Reading a minibinder interface on a PilT domain protein

The binder covers a stretch of strands, with neighbouring helices and loops, on a PilT domain-containing protein from Gammaproteobacteria. This surface mixes hydrophobic side chains, charged groups and accessible backbone. The 70-residue minibinder lays its first strand between target strands and brings its helices against the surroundings. Every structure here, and every gain, loss or tie, is computed rather than measured.

Target sequence: MELLDDPTSEIYFSLASLWEIAIKSSLGKPDFDIDVEALEQGLIQVGCRMLAIELPHILKQAQYPFIHRDPFDRLLMAQAEVENVFFMTADTMILKYQKPYIIDVRSYKN

Starting binder: QRILIRVSYDDFISDEKLTASLTREEKERVFRRYLAEVLLEAAKSGALRLSPAIEKRLVREIEAVKAARQ

Co-folded model of the target and the binder:
């Protein structure tokens, strides 16, 4: 049976992403008003797990070149590198870094 | 295998003026639908292996948004 031979993936989302969304909502933009607690619960309901922010993640992102201007993108990349997990994204700016652990969700091939 | 997905509002917005007209509840549903589509697309491509229960929940999320727009 294929499922017994192919264990399910462990899917994470970062506390850093929830933090970024909360900041954008707190800035009062009328078109960006997300209930972050509801979003977190929805992600958990679909089987995702939250990846907390730890000191090694912070230290790693500080080593990246300053040309990475988005602090949340830097932290996400650092979390993936430190935790030795793949980082799946559709963001073309992030994909341009061409790191072996970064996967384009829309063009992955077996 | 362990995968960190990027959760970002910018990844789903294709027309900021269109999304600006949505209520908070509608934005949350559209955002949740986007996330479900990304996960299902990744499963189709082989980047993820999802349990049947999770796949069913993701399909329900997408269908719920479509029903709300009728």

Each round makes one or more changes to the running best, which begins as the starting binder. Changes always refer to binder residues, and target residues are marked as such.

Problem 1. Can the R6V+G46W+S51T variant out-bind the running best?

Solution. No, it is predicted to fall short, and no reliable pose emerges. In the running best, binder strand residue R6 forms salt bridges with target D73 and D91, which valine cannot do. Binder loop residues G46 and S51 only graze the target, though tryptophan adds considerable bulk. Any of these changes could be responsible.

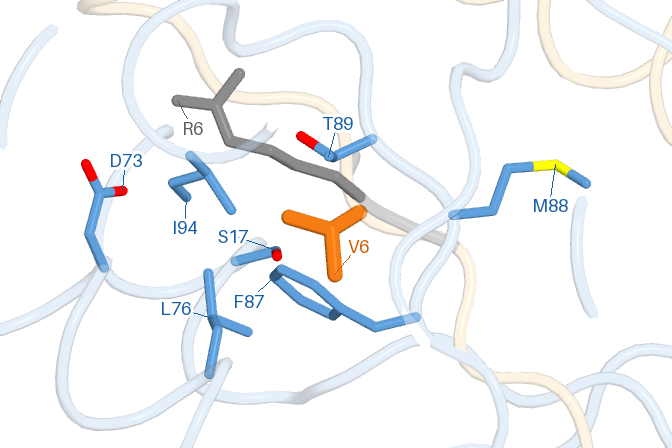
R6V is shown near target D73, F87 and T89, with the old side chain gray, the new one orange and target residues blue. The close-ups each come from a single predicted structure, whose polar contacts are dashed; the text goes by what most predictions agree on, which may be fewer bonds.

Problem 2. Does the E28Y+R49A+L50A variant bind the target more tightly than the running best does?

Solution. No, it is predicted to bind less tightly, with its placement uncertain. Binder E28, in the second helix, hydrogen-bonds to the backbone of target D35. In the binder's loop, R49 makes backbone bonds with target S9, and L50 brushes target T8 and I11. Alanine could retain backbone bonds, so the cause is unclear.

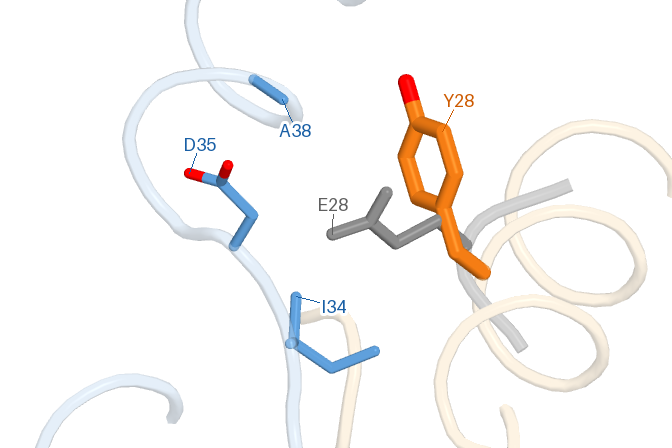
E28Y is laid onto the earlier pose beside target I34, D35 and A38.

Problem 3. Is binding impaired by R57K?

Solution. No, predicted binding is preserved, and the running best stays. In the binder's third helix, arginine rests on target Q45 and hydrogen-bonds to its backbone, whereas lysine hardly reaches it. That contact appears dispensable.

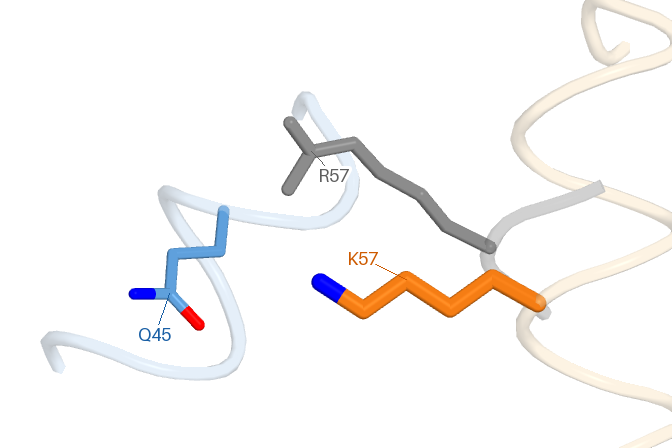
R57K is shown beside target Q45.

Problem 4. How does the Y9F+A47V+L48P variant stack up against the running best on binding?

Solution. Behind it in the prediction, without a dependable pose. Binder Y9, in the first helix, lies against target F32 and I34, while binder A47 meets target Y108 and binder L48 meets target I11 and M88. Phenylalanine retains the ring, but proline replaces a hydrophobic contact and constrains the loop, making it a plausible though unproven culprit.

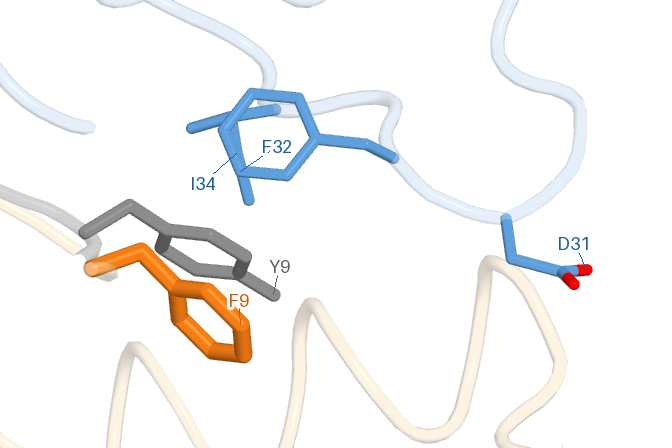
Y9F is shown with target D31, F32 and I34.

Problem 5. Give me a call on S45P: keep, cut, or indifferent?

Solution. Cut; predicted binding worsens and the pose becomes uncertain. Binder S45 ends the second helix and only skims target V105 and Y108. With so little contact to lose, the likelier cost is proline disturbing the helix end.

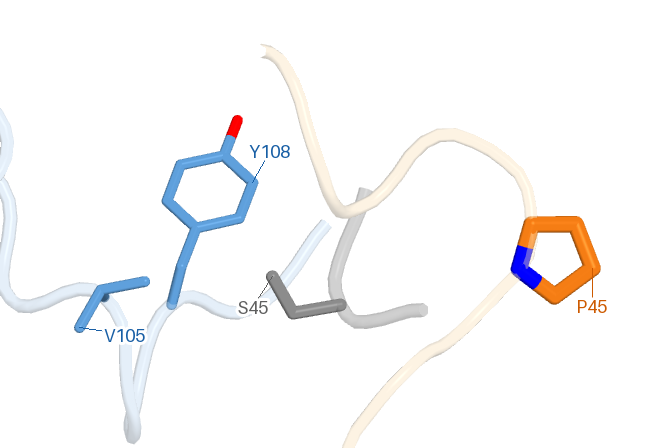
S45P is laid onto the earlier pose near target V105 and Y108.

Problem 6. I need a binder at least as good as the running best. Does the A20G+R24H+L58S variant clear that bar?

Solution. No, its predicted binding falls short, and it finds no convincing placement. Binder loop residue A20 has little contact, but helical R24 pairs with target D35 and helical L58 leans on target V46. The variant gives up both a dependable positive charge and a hydrophobic side chain, and their effects cannot be separated.

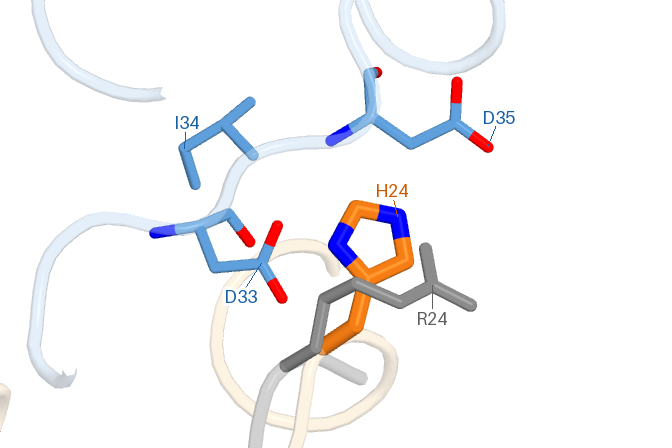
R24H is laid onto the earlier pose beside target D33, I34 and D35.

Problem 7. Can the Y9F+D10I+A47R variant out-bind the running best?

Solution. No, it is expected to bind worse, and its pose is unresolved. Isoleucine cannot sustain binder D10's salt bridge with target K24, and arginine puts a long, charged chain where alanine meets target Y108. Y9F recurs from round 4 but is never tested alone.

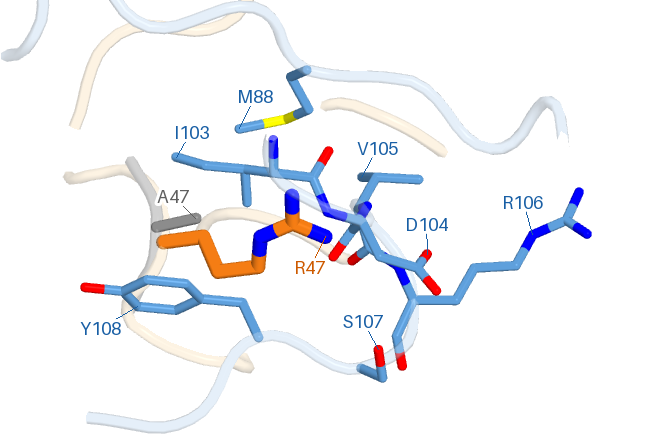
A47R is laid onto the earlier pose near target M88, V105, R106 and Y108.

Problem 8. Does the R2M+L4F+V7I variant bind the target more tightly than the running best does?

Solution. No, less tightly by prediction, with no trustworthy pose. Methionine cannot reproduce binder R2's salt bridge with target E10. Binder L4, mid-strand, nestles among target Y12, F13, L51 and F87, where a ring may fit less well. Binder V7, just past the strand, bonds to target S17 through its backbone. No single change is isolated.

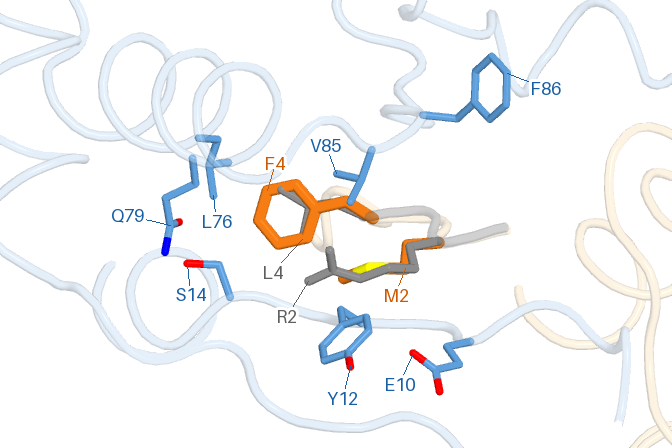
L4F and R2M are shown with target E10, Y12, L76 and V85.

Problem 9. Is binding impaired by Y9L?

Solution. No, computed binding is about the same, so the running best stands. Leucine loses tyrosine's packing against target F32 and I34 and finds no lasting replacement. Binder K27 also loses its hydrogen bond to target D31. These contacts seem to contribute little at this stage.

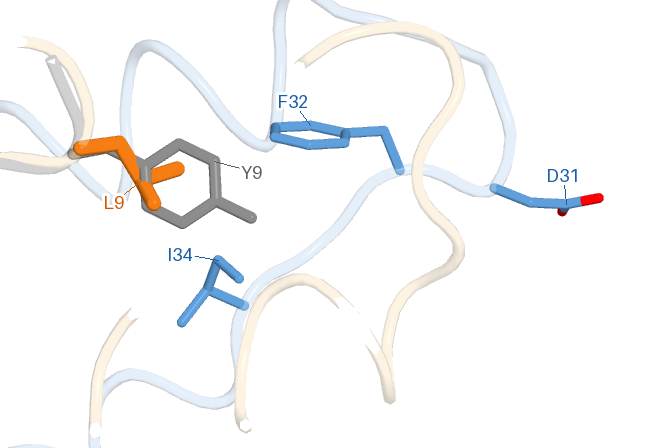
Y9L is shown near target D31, F32 and I34.

Problem 10. How does the A42M variant stack up against the running best on binding?

Solution. It is predicted to trail, and cannot be placed with confidence. Binder A42, in the second helix, sits against target M88. Methionine is also hydrophobic but much longer, so it may crowd this spot.

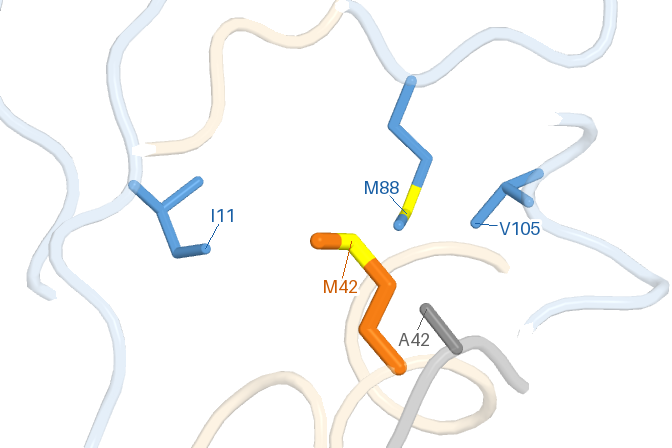
A42M is shown with target I11, M88 and V105.

Problem 11. Give me a call on R6H: keep, cut, or indifferent?

Solution. Keep; predicted binding improves greatly, making this the running best. Histidine gives up arginine's salt bridges with target D73 and D91, but still packs against target L76, F87 and T89 and retains the backbone bond with target M88. Binder Y9 and I13 gain contacts with target D31. A compact ring may suit this site better than a long, charged chain, although the contacts alone do not explain so large a gain.

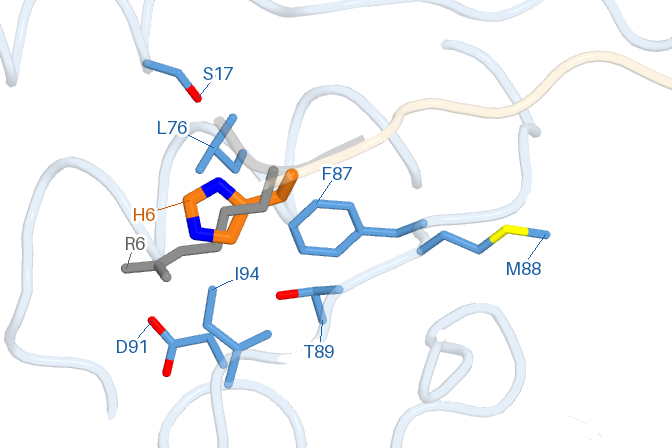
R6H is shown among target L76, F87, M88, T89 and D91.

Problem 12. I need a binder at least as good as the running best. Does the R2V+E28M+V38E variant clear that bar?

Solution. No, it is predicted to fall far short, with no credible pose. Binder R2 now pairs with target E83 and lies across target E10, Y12 and V85, and valine lacks both its reach and its charge. Binder E28 meets target I34, A38 and L39, while V38E puts an acid where valine touches target V105. The blame cannot be apportioned.

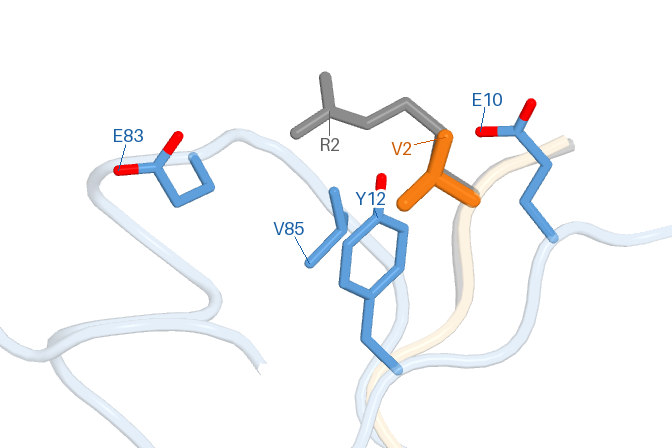
R2V is shown with target E10, Y12, E83 and V85.

Problem 13. Can the Q1Y variant out-bind the running best?

Solution. No, its predicted binding is far weaker. At the start of the binder's strand, tyrosine retains the backbone bond with target E10 but loses glutamine's packing on target F86. Elsewhere, binder D15 loses a salt bridge with target R106, and binder R49 gains one with target D6. These modest shifts do not account for the drop.

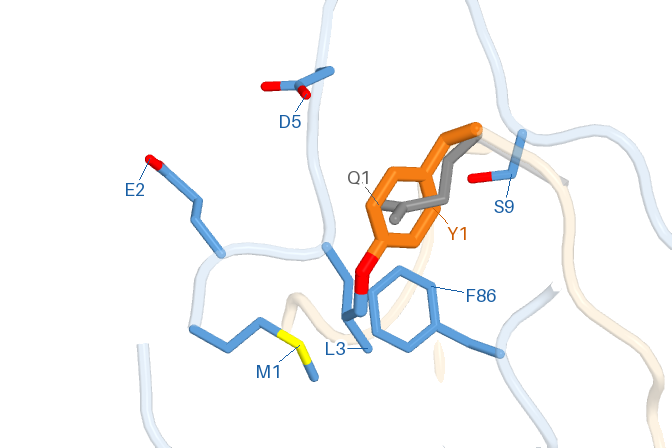
Q1Y is shown near target M1, L3, S9 and F86.

Problem 14. Does the D10E+E41D+I54M variant bind the target more tightly than the running best does?

Solution. Yes, it is predicted to bind more tightly and becomes the running best. The longer glutamate at binder position 10 keeps the salt bridge with target K24 and reaches target F32, though it remains near the like-charged target E20. In the third helix, binder M54 packs against target I11, G47 and C48, where isoleucine only grazed the surface. Binder position 41 has no persistent contact either way. Added reach may help, but no change earns the credit alone.

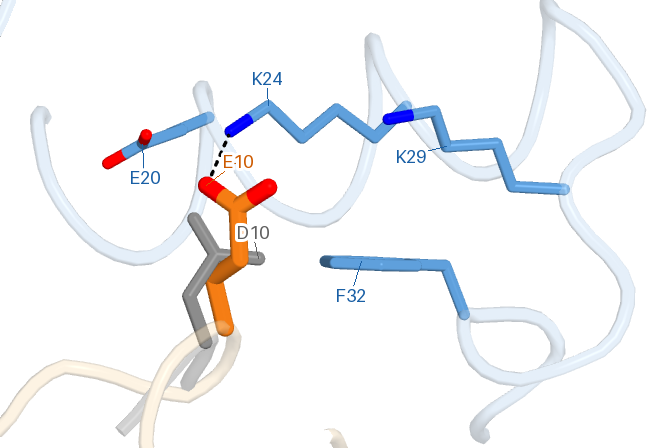
D10E is shown with target E20, K24, K29 and F32.

Problem 15. Is binding impaired by Q1F+I3V+E28D?

Solution. Yes, predicted binding is severely impaired. Binder F1 and V3 keep their backbone bonds and both gain packing on target F86. The shorter binder D28 touches target I34 instead of A38 and L39, and binder I5 loses contact with target I11. Alongside round 13, this suggests that a ring at position 1 is unwelcome even when it packs, although the other changes may contribute.

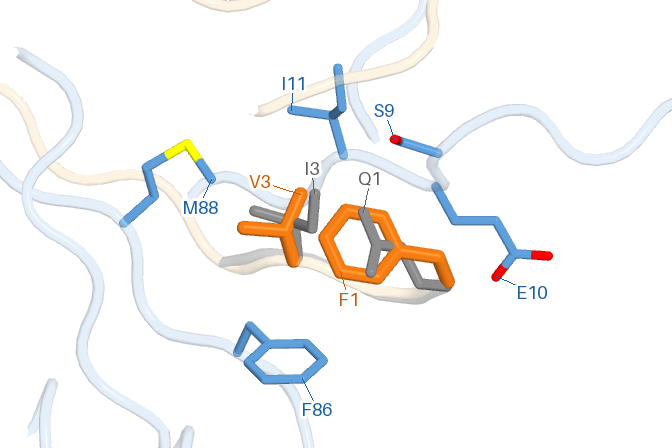
I3V and Q1F are shown with target E10, I11, F86 and M88.

Problem 16. How does the L4F+E10R+R49V variant stack up against the running best on binding?

Solution. Behind it, according to the model. Binder F4 reaches target L76, Q79 and A80 but loses target F13, and binder R2's backbone bond with target F86 disappears. Binder R10 forms salt bridges with target E20, D70, D73 and D91, yet now faces target K24 with a like charge. Binder V49 keeps the backbone bonds with target S9 and packs on target P7 and T8. The new contacts may fail to offset disturbed strand pairing.

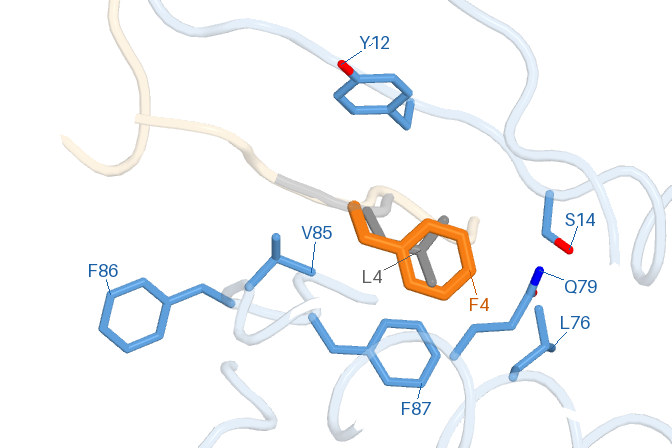
L4F is shown among target Y12, L76, Q79, F86 and F87.

Problem 17. Give me a call on L39N: keep, cut, or indifferent?

Solution. Cut; predicted binding worsens sharply, and no clear pose remains. Binder L39, in the second helix, only brushes target I11 and C48. Polar asparagine is a poor helix former, so it may undermine the binder's own packing and shape.

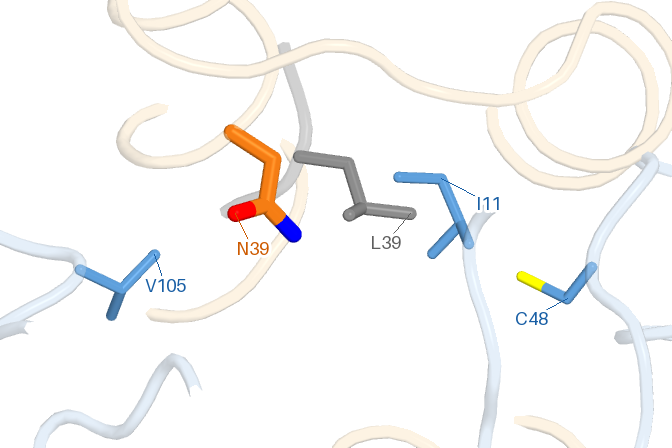
L39N is laid onto the earlier pose near target I11, C48 and V105.

Problem 18. I need a binder at least as good as the running best. Does the L35I+A36Y+V38R variant clear that bar?

Solution. Yes, it is predicted to surpass it, and is carried forward. Along the binder's second helix, position 35 trades contact with target F13 for L43. Binder Y36 packs on target V46 and hydrogen-bonds to the backbone of target G42, where alanine had no stable contact. Binder position 38 loses a faint touch on target V105. Tyrosine's reach is an appealing explanation, but it is not tested alone.

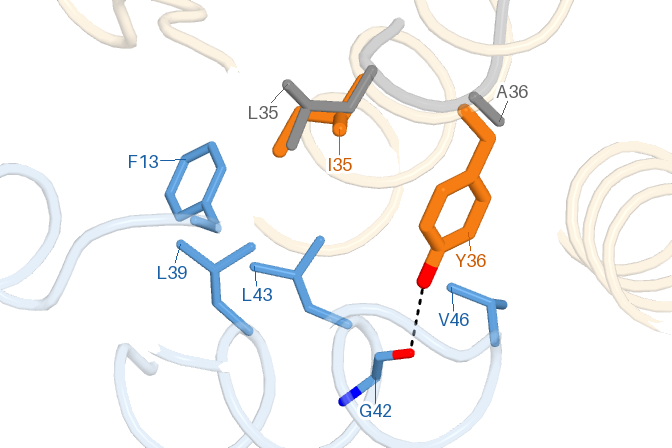
L35I and A36Y are shown with target F13, L39, G42, L43 and V46.

The best design overall carries R6H+D10E+L35I+A36Y+V38R+E41D+I54M. It is predicted to bind far better than the start, with a confidently modelled interface.

Final binder: QRILIHVSYEDFISDEKLTASLTREEKERVFRRYIYERLLDAAKSGALRLSPAMEKRLVREIEAVKAARQ

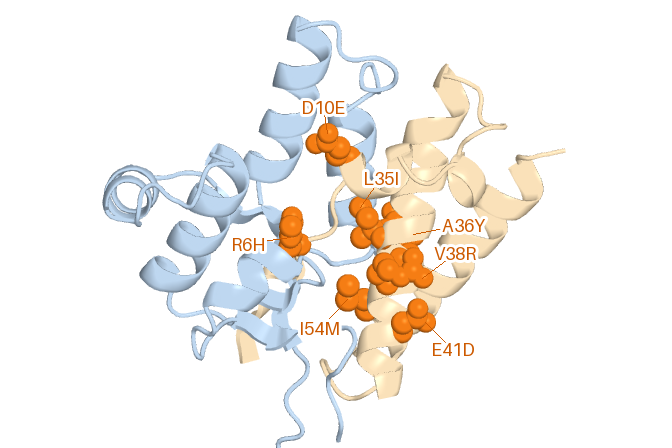
The final complex shows the target in pale blue, the binder in pale orange and side chains that differ from the start as orange spheres.

For this target, the predictions favor a binder strand whose positions 1 to 6 pair with the backbone of target E10, Y12, F86 and M88. The best design has glutamine at 1, arginine at 2 and aliphatic side chains at 3 to 5. Histidine at 6, against target F87 and T89, is the one improvement traced to a single change.

Around that strand, the favored design places an acid at binder position 10 near target K24, and bases at 24 and 27 near target D33 and D31. Binder I35, Y36, L48, M54 and L58 cover a hydrophobic surface that includes target I11, L43, V46 and M88. Support for these choices comes from contacts and combined changes, so it is less direct.

The predictions disfavor an aromatic ring at binder position 1, asparagine at 39, methionine at 42 and proline at 45. Phenylalanine at 4 appears only in combinations that fare worse. Extra salt bridges to target D73 and D91 are no guarantee of better predicted binding.